Interviewer: The target is a bacterial aminotransferase, with this sequence: MLSNLALLDQFFEQYASLFSWVRPQGGCVGFPKLLTGELIDDFTKELVHEEGVLLMPGSIYKNTNNHFRIGFGRKNMPEALKRLERFMKRKHG

The starting antibody Fv, numbered sequentially along each chain, is: VH: QVQLVQSGAEVKKPGASVKVSCKASGYSLILNDAHWVRQAPGQGLEWMGETSFLLGVTTYNEKFKGKATMTRDTSTSTAYMELSSLRSEDTAVYYCTIEKKMTTGLAYWGQGTLVTVSS VL: DIVMTQTPLSLSVTPGQPASISCRSSQSVVGTSGNNLLEWYLQKPGQSPKLLIYKASNRASGVPDRFSGSGSGTDFTLKISRVEAEDVGVYYCFQAWRYPLTFGQGTKLEIK

Predicted structure:
Amino acid sequence: MLSNLALLDQFFEQYASLFSWVRPQGGCVGFPKLLTGELIDDFTKELVHEEGVLLMPGSIYKNTNNHFRIGFGRKNMPEALKRLERFMKRKHG
Amino acid sequence: QVQLVQSGAEVKKPGASVKVSCKASGYSLILNDAHWVRQAPGQGLEWMGETSFLLGVTTYNEKFKGKATMTRDTSTSTAYMELSSLRSEDTAVYYCTIEKKMTTGLAYWGQGTLVTVSS
Amino acid sequence: DIVMTQTPLSLSVTPGQPASISCRSSQSVVGTSGNNLLEWYLQKPGQSPKLLIYKASNRASGVPDRFSGSGSGTDFTLKISRVEAEDVGVYYCFQAWRYPLTFGQGTKLEIK
Repeated sequence: MLSNLALLDQFFEQYASLFSWVRPQGGCVGFPKLLTGELIDDFTKELVHEEGVLLMPGSIYKNTNNHFRIGFGRKNMPEALKRLERFMKRKHG
Repeated sequence: QVQLVQSGAEVKKPGASVKVSCKASGYSLILNDAHWVRQAPGQGLEWMGETSFLLGVTTYNEKFKGKATMTRDTSTSTAYMELSSLRSEDTAVYYCTIEKKMTTGLAYWGQGTLVTVSS
Repeated sequence: DIVMTQTPLSLSVTPGQPASISCRSSQSVVGTSGNNLLEWYLQKPGQSPKLLIYKASNRASGVPDRFSGSGSGTDFTLKISRVEAEDVGVYYCFQAWRYPLTFGQGTKLEIK
């Protein structure tokens, strides 16, 4: 079984055209950037509506570069990431 | 072009188990979800669940939770479905199917695996 | 669960004539982006199902343009403008919006 951080690394490697990712040096939170041209505030609102996954947009943390917060310290992170993957495929497919 | 090849037909007695495989030779399924669909004799199609190859996460149709166990092996591009405690009503053709990369719609289907459960 | 209801369950068509199949969902299958997560499949006799239409109206690769899908929300239609002998089989609608994903009961198309 891969760790949650290892799953995130693999996910963002495979989806590097849609997200920019720098592996966090510590803690249980990362801040990927959305590269699709959508505003992160709109993206996260649609995501929670369609898949029930709440990701916090970076604007809440005074981040203006289209980043969002993703936590990986919880048991349900792999299932949340699957729902994000499904959302991206349906939206951008 | 992806070709999915499923394991051969099986005849089982009630109470036994069966494991059906679904392989894409020479093609990576890392960005695909593998779906399983059953079709009982003379009946329609029924979605059983799906597994993300990248993440290894399965979402089951609740009807089959406990009956079916869906897994995958990324290195061999093979999806598996195991059916346990077989009963005669589990007699069906079981299909594996995947979508094209980065789109919806189940574009590629295996040939189906007939599982017959009889005493 | 979202129930998908097809009508008719069977139809018999003279070659060269149009055919139309209806699919109604018990709940909307539209995401917030406006995409109708509705698909159509054909299962020819003795074969695996094949994708015809995705997102209600997009033809899958290799599908002839005599097939078209339309509709939104809860009411969807598959049309075949000129039925050919190779179109015989069972047509299924399928919603990919909410788990569990669900098929309609199927519509058998035959040639008169």

Designer: Every structure and every verdict on binding here comes from computation, not experiment.

Interviewer: The first design pairs VH Glu50→Lys with VL Leu37→Tyr. What do the original residues do, and what happens?

Designer: VH Glu50 forms a salt bridge with target Lys82, and VL Leu37 rests against target Arg90. The design is a far poorer predicted binder, so the starting Fv remains the incumbent. No reliable binding pose emerges. Placing a positive charge beside target Lys82 plausibly turns attraction into repulsion, but the two mutations' effects can't be separated.

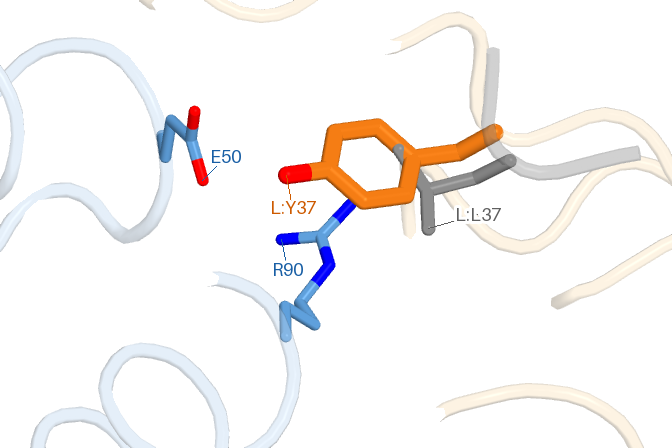
VL Leu37→Tyr near target Glu50 and Arg90, with the old side chain gray, the new one orange and target residues blue. Dashes in these pictures mark polar contacts in a single prediction; some don't hold up in repeat predictions, and the text doesn't count them.

Interviewer: What about VH Ser52→Gln together with VH Leu54→Val?

Designer: The serine touches target Lys82 and hydrogen-bonds to Glu85, while the leucine lies across target Gln10, Phe11, Gln14 and Tyr15. The pair is predicted to destabilize the complex severely, and the Fv can't be placed with confidence. Glutamine may be too long for the serine's space, or valine too short to cover the leucine's patch, or both.

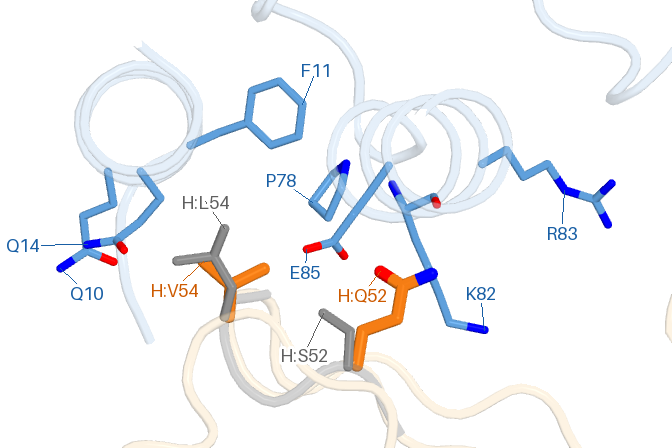
VH Ser52→Gln and Leu54→Val laid onto the incumbent's pose, with target residues including Phe11, Gln14, Lys82 and Glu85.

Interviewer: How does VH Lys101→Phe fare?

Designer: This CDR-H3 lysine has no steady contact with the target. The mutation is predicted to weaken binding and is dropped. Phenylalanine finds no lasting partner either, so the contacts don't explain the loss.

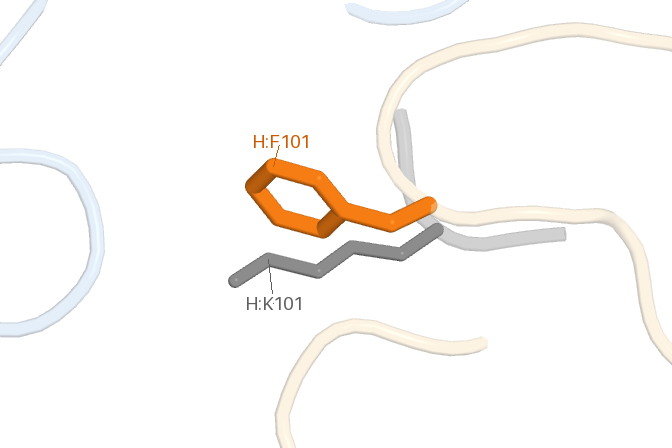
VH Lys101→Phe, with no target residue close enough to draw.

Interviewer: And VL Leu37→Ile, at the position that touches target Arg90?

Designer: Predicted binding is about the same, and the incumbent stays. Isoleucine still meets Arg90, which suggests that either branched side chain can serve. Elsewhere, target Lys82 gains a salt bridge with VH Asp33 and loses its hydrogen bond with VL Tyr99.

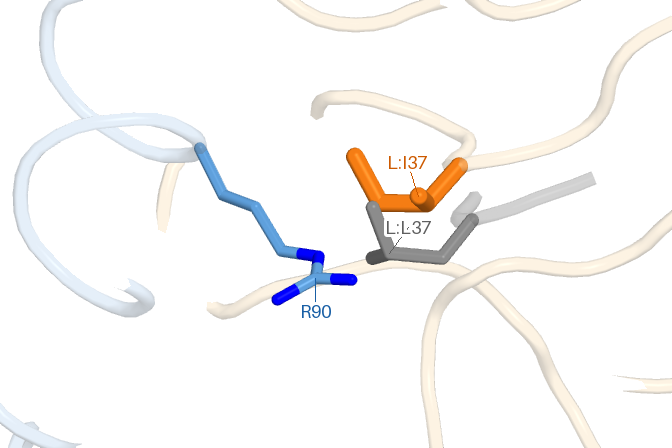
VL Leu37→Ile beside target Arg90.

Interviewer: What does VL Thr32→Glu do?

Designer: The threonine, in CDR-L1, touches target Glu46 and hydrogen-bonds to target Glu50, partly through backbone. The modelled interface holds level. Glutamate keeps the backbone bond, lies against target Glu46, His49 and Glu50, and trades the side-chain bond to Glu50 for one to His49. The added contact may be offset by bringing an acid close to other acids.

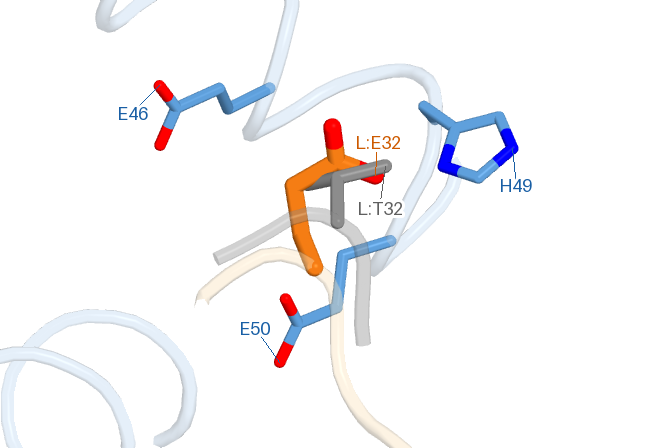
VL Thr32→Glu with target Glu46, His49 and Glu50.

Interviewer: Over in CDR-H1, what comes of VH Leu31→Ser?

Designer: The leucine leans on target Gln14 and Tyr15 and makes a backbone hydrogen bond to target Lys89. The design is a comparable predicted binder. Serine gives up the packing but keeps that bond, so the leucine side chain seems dispensable. VH Met102 also comes to touch target Lys89, while VL Ala96 loses its backbone bond to target Arg86.

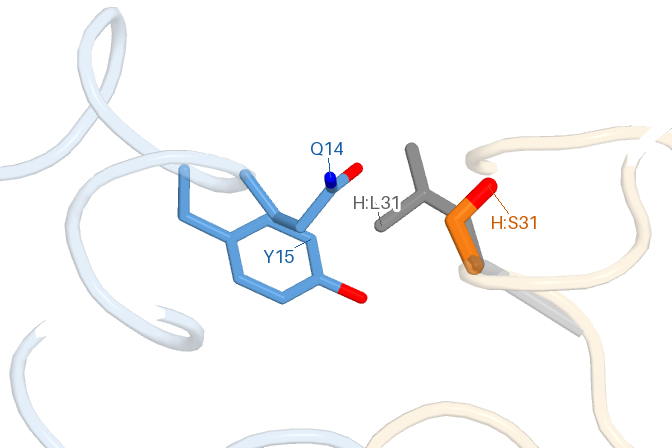
VH Leu31→Ser near target Gln14 and Tyr15.

Interviewer: Suppose that same leucine, against target Gln14 and Tyr15, takes the mutation VH Leu31→Ile.

Designer: The predicted stability of the complex hardly moves. Isoleucine preserves both the packing and the backbone bond to target Lys89, as one might expect from so similar a side chain.

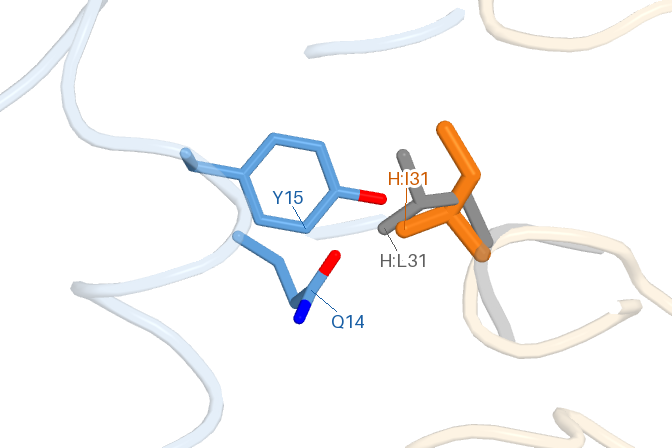
VH Leu31→Ile beside target Gln14 and Tyr15.

Interviewer: What happens with VL Lys55→Gln?

Designer: This CDR-L2 lysine hydrogen-bonds to the backbone of target Gly93, at the end of the chain shown. Predicted binding is essentially unchanged. Glutamine makes no persistent target contact, while VH Leu55, on the other chain, picks up target Leu7 and Glu85. Either the lost bond is worth little or that packing compensates.

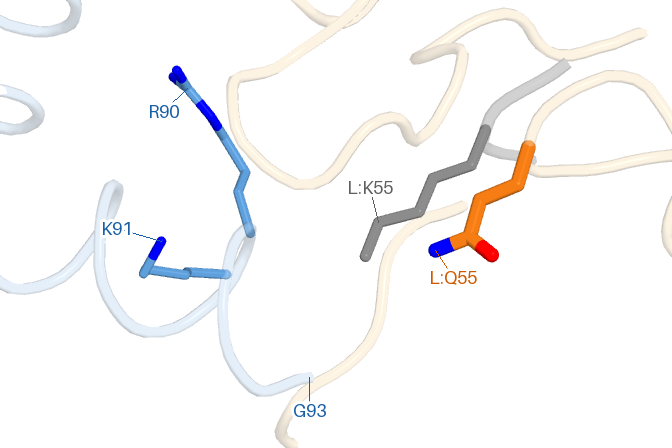
VL Lys55→Gln near target Arg90, Lys91 and Gly93.

Interviewer: And VH Leu31→Glu, putting a charge where leucine meets target Gln14 and Tyr15?

Designer: It is predicted to bind about as well as the incumbent. Glutamate touches and hydrogen-bonds to Gln14, lets go of Tyr15 and retains the backbone bond to target Lys89. That bond survives every substitution tried here, which may explain the position's tolerance.

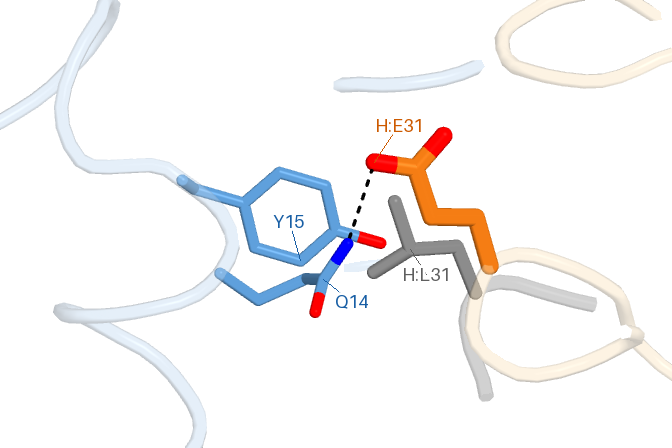
VH Leu31→Glu with target Gln14 and Tyr15.

Interviewer: How about combining VL Thr32→Ser and VL Ala96→Ser?

Designer: The threonine touches target Glu46 and bonds to target Glu50, and the alanine has a backbone hydrogen bond to target Arg86. The modelled interface neither improves nor deteriorates, so the starting Fv is still the incumbent. The serines keep those hydrogen bonds, and VL Ser32 shifts its packing from target Glu46 to Glu50. These changes probably leave the useful chemistry intact.

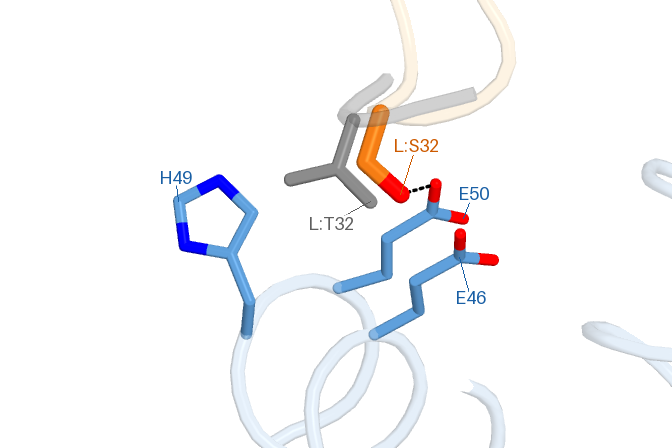
VL Thr32→Ser with target Glu46, His49 and Glu50.

Interviewer: What is the effect of VH Asp33→Phe?

Designer: The aspartate forms a salt bridge with target Lys89 but also sits near the like charge of target Glu85. The mutation is predicted to strengthen binding, and this design becomes the incumbent. The ring lies against target Lys82, Glu85, Arg86 and Lys89, along one face of a helix. It likely relieves repulsion while covering the hydrocarbon stems of those charged side chains.

The surroundings adjust too. VL Ala96 gains a backbone bond to target Arg90, while VH Glu99 loses its salt bridge with target Lys89. The backbone bonds from VL Thr32 to target Glu50 and from VL Trp97 to target Arg86 also go.

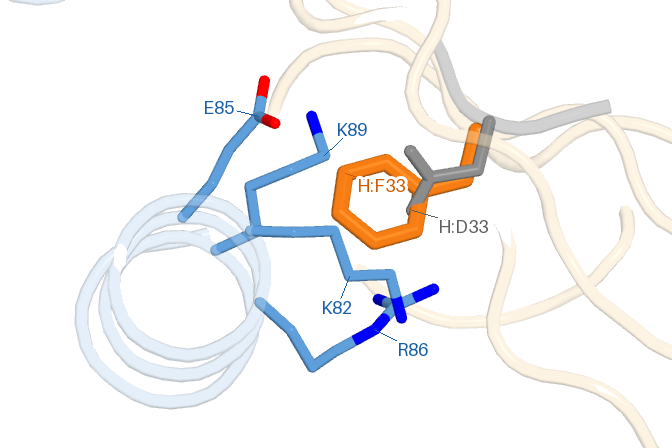
VH Asp33→Phe with target Lys82, Glu85, Arg86 and Lys89.

Interviewer: With VH Phe33 in place, what does VL Trp97→Leu do?

Designer: The tryptophan, in CDR-L3, rests on target Glu50 and Arg90. The design is a better predicted binder and takes over as incumbent. Leucine keeps both contacts and adds a backbone hydrogen bond to Arg90. VL Thr32 regains its backbone bond to target Glu50 and VL Tyr99 reaches target Arg83, although VL Arg98 loses its bond to the backbone of target Glu50. The smaller side chain may let the loop settle more comfortably against the target.

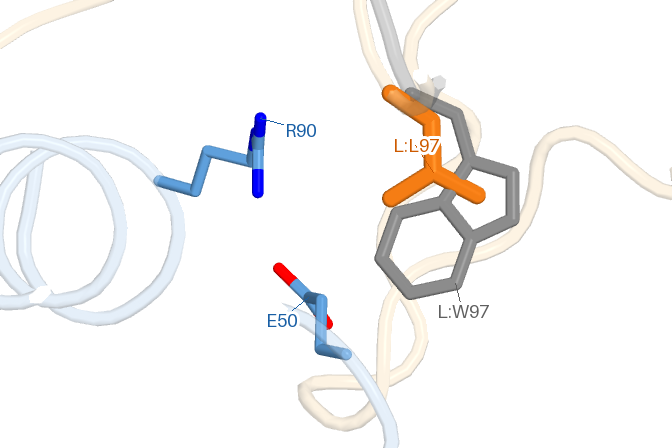
VL Trp97→Leu with target Glu50 and Arg90.

Interviewer: Next comes VH Thr59→Glu with VL Leu37→Phe. How does that compare?

Designer: The threonine hydrogen-bonds to target Lys82, and the leucine touches target Arg90. The pair is predicted to stabilize the complex, so both mutations join the incumbent. Glutamate lies along target Lys82 and forms salt bridges with it and Arg83, while phenylalanine keeps the Arg90 contact. Charge pairing could help, as could a flat ring against arginine, but this design can't tell them apart.

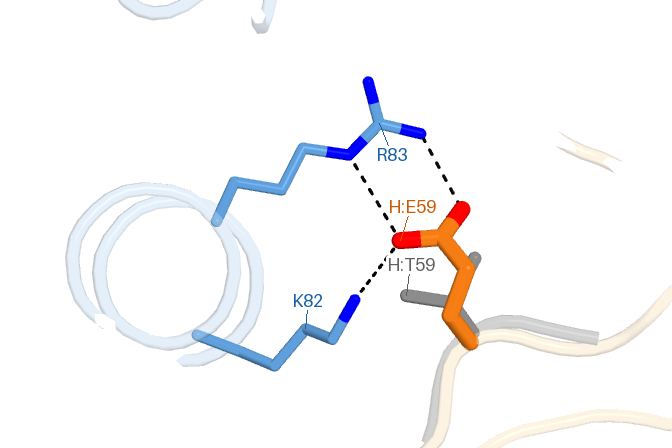
VH Thr59→Glu beside target Lys82 and Arg83.

Interviewer: What if the reversion VH Glu59→Thr is combined with VH Lys101→Phe?

Designer: The glutamate bridges target Lys82 and Arg83, and the lysine now just grazes target Lys89. Predicted binding stays level, and the incumbent stands. Threonine returns to a hydrogen bond with target Lys82, while phenylalanine reaches target Gln14 and Tyr15, a patch that VH Ile30 and Leu31 leave. The mutations might cancel, or each might matter little.

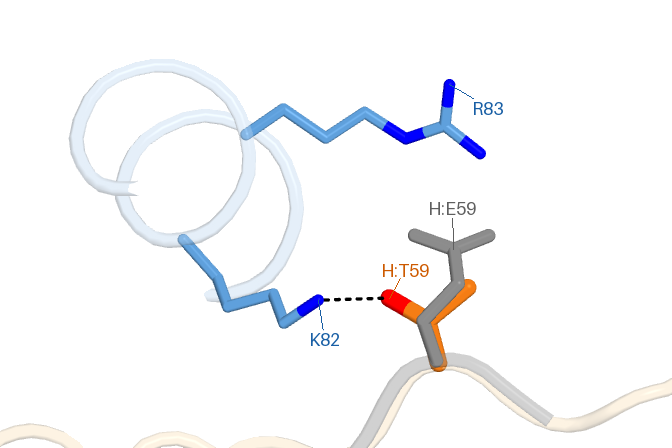
VH Glu59→Thr beside target Lys82 and Arg83.

Interviewer: And VH Lys101→Phe alone, replacing that glancing contact with target Lys89?

Designer: It makes no appreciable predicted difference, unlike its cost in the starting Fv. The ring again takes over target Gln14 and Tyr15 from VH Ile30 and Leu31, while VH Asn32 gains hydrogen bonds to target Tyr15 and Lys89. That looks like an even exchange. Since the result is similar with threonine or glutamate at VH 59, the salt bridges seem to add little, at least alongside VH Phe101. This hints that VL Phe37 contributes to the earlier gain, though it is never tested alone.

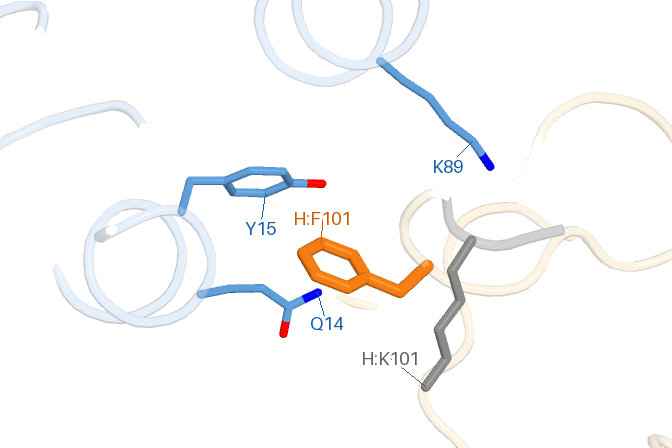
VH Lys101→Phe with target Gln14, Tyr15 and Lys89.

Interviewer: How does VL Tyr99→Leu turn out?

Designer: The tyrosine hydrogen-bonds to target Lys82 and touches Arg83. The design is an equivalent predicted binder and isn't adopted. Leucine sits against target Arg86 instead. Among other shifts, VH His35 loses its hydrogen bond to that arginine, VL Leu97 gains a backbone bond to it, and VH Glu99 moves its salt bridge from target Arg86 to Lys89. The gains and losses apparently balance.

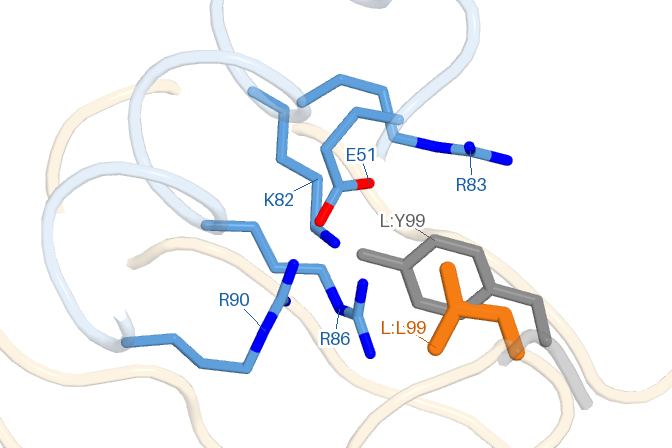
VL Tyr99→Leu with target Glu51, Lys82, Arg83, Arg86 and Arg90.

Interviewer: And VL Tyr99→Phe, which removes the hydroxyl that bonds to target Lys82?

Designer: The modelled complex is about as stable as before, so tyrosine stays. Phenylalanine lies against target Arg83 and Arg86, and elsewhere VH Ile30 slips off target Gln14. Taken with the leucine result, this suggests that the hydrogen bond is optional.

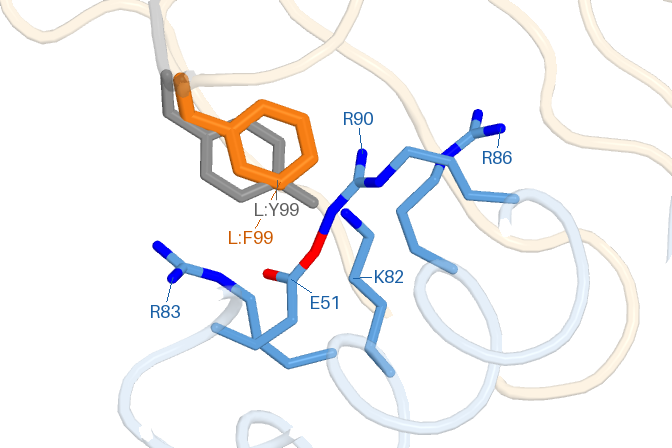
VL Tyr99→Phe with target Glu51, Lys82, Arg83, Arg86 and Arg90.

Interviewer: Which design is best overall?

Designer: The incumbent carrying VH Asp33→Phe, VH Thr59→Glu, VL Leu37→Phe and VL Trp97→Leu. It is a far better predicted binder than the starting Fv, with a confidently modelled interface. Its sequence is: VH: QVQLVQSGAEVKKPGASVKVSCKASGYSLILNFAHWVRQAPGQGLEWMGETSFLLGVTEYNEKFKGKATMTRDTSTSTAYMELSSLRSEDTAVYYCTIEKKMTTGLAYWGQGTLVTVSS VL: DIVMTQTPLSLSVTPGQPASISCRSSQSVVGTSGNNFLEWYLQKPGQSPKLLIYKASNRASGVPDRFSGSGSGTDFTLKISRVEAEDVGVYYCFQALRYPLTFGQGTKLEIK

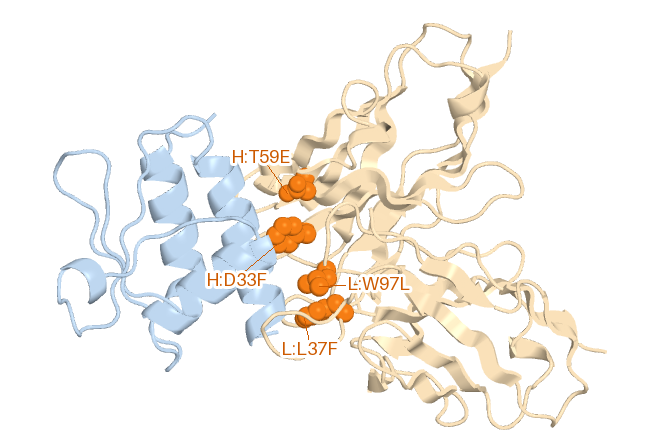
The whole final complex, with the target pale blue, the binder pale orange and the side chains that differ from the start as orange spheres.

Interviewer: So what does this target want from a binder?

Designer: The predictions favor nonpolar side chains laid against the charged helical stretch from target Lys82 to Arg90. The clearest cases are phenylalanine over aspartate at VH 33 and leucine over tryptophan at VL 97. Phenylalanine at VL 37 and glutamate at VH 59 are favored as a pair. Around them, the best model has acids at VH 50 and 99 meeting target Arg86, with VH Glu50 also bridging to target Lys82. The small VH Ser52 bonds to target Glu85, and VH Leu54 covers the patch around target Phe11 and Tyr15.

VH 31 and VL 32, 55 and 99 tolerate the substitutions tried without predicted gain, and phenylalanine at VH 101 is neutral at best. The predictions argue most strongly against lysine at VH 50 combined with tyrosine at VL 37, and against glutamine at VH 52 combined with valine at VH 54. They favor keeping that CDR-H2 arrangement of an acid, a small polar residue and a leucine.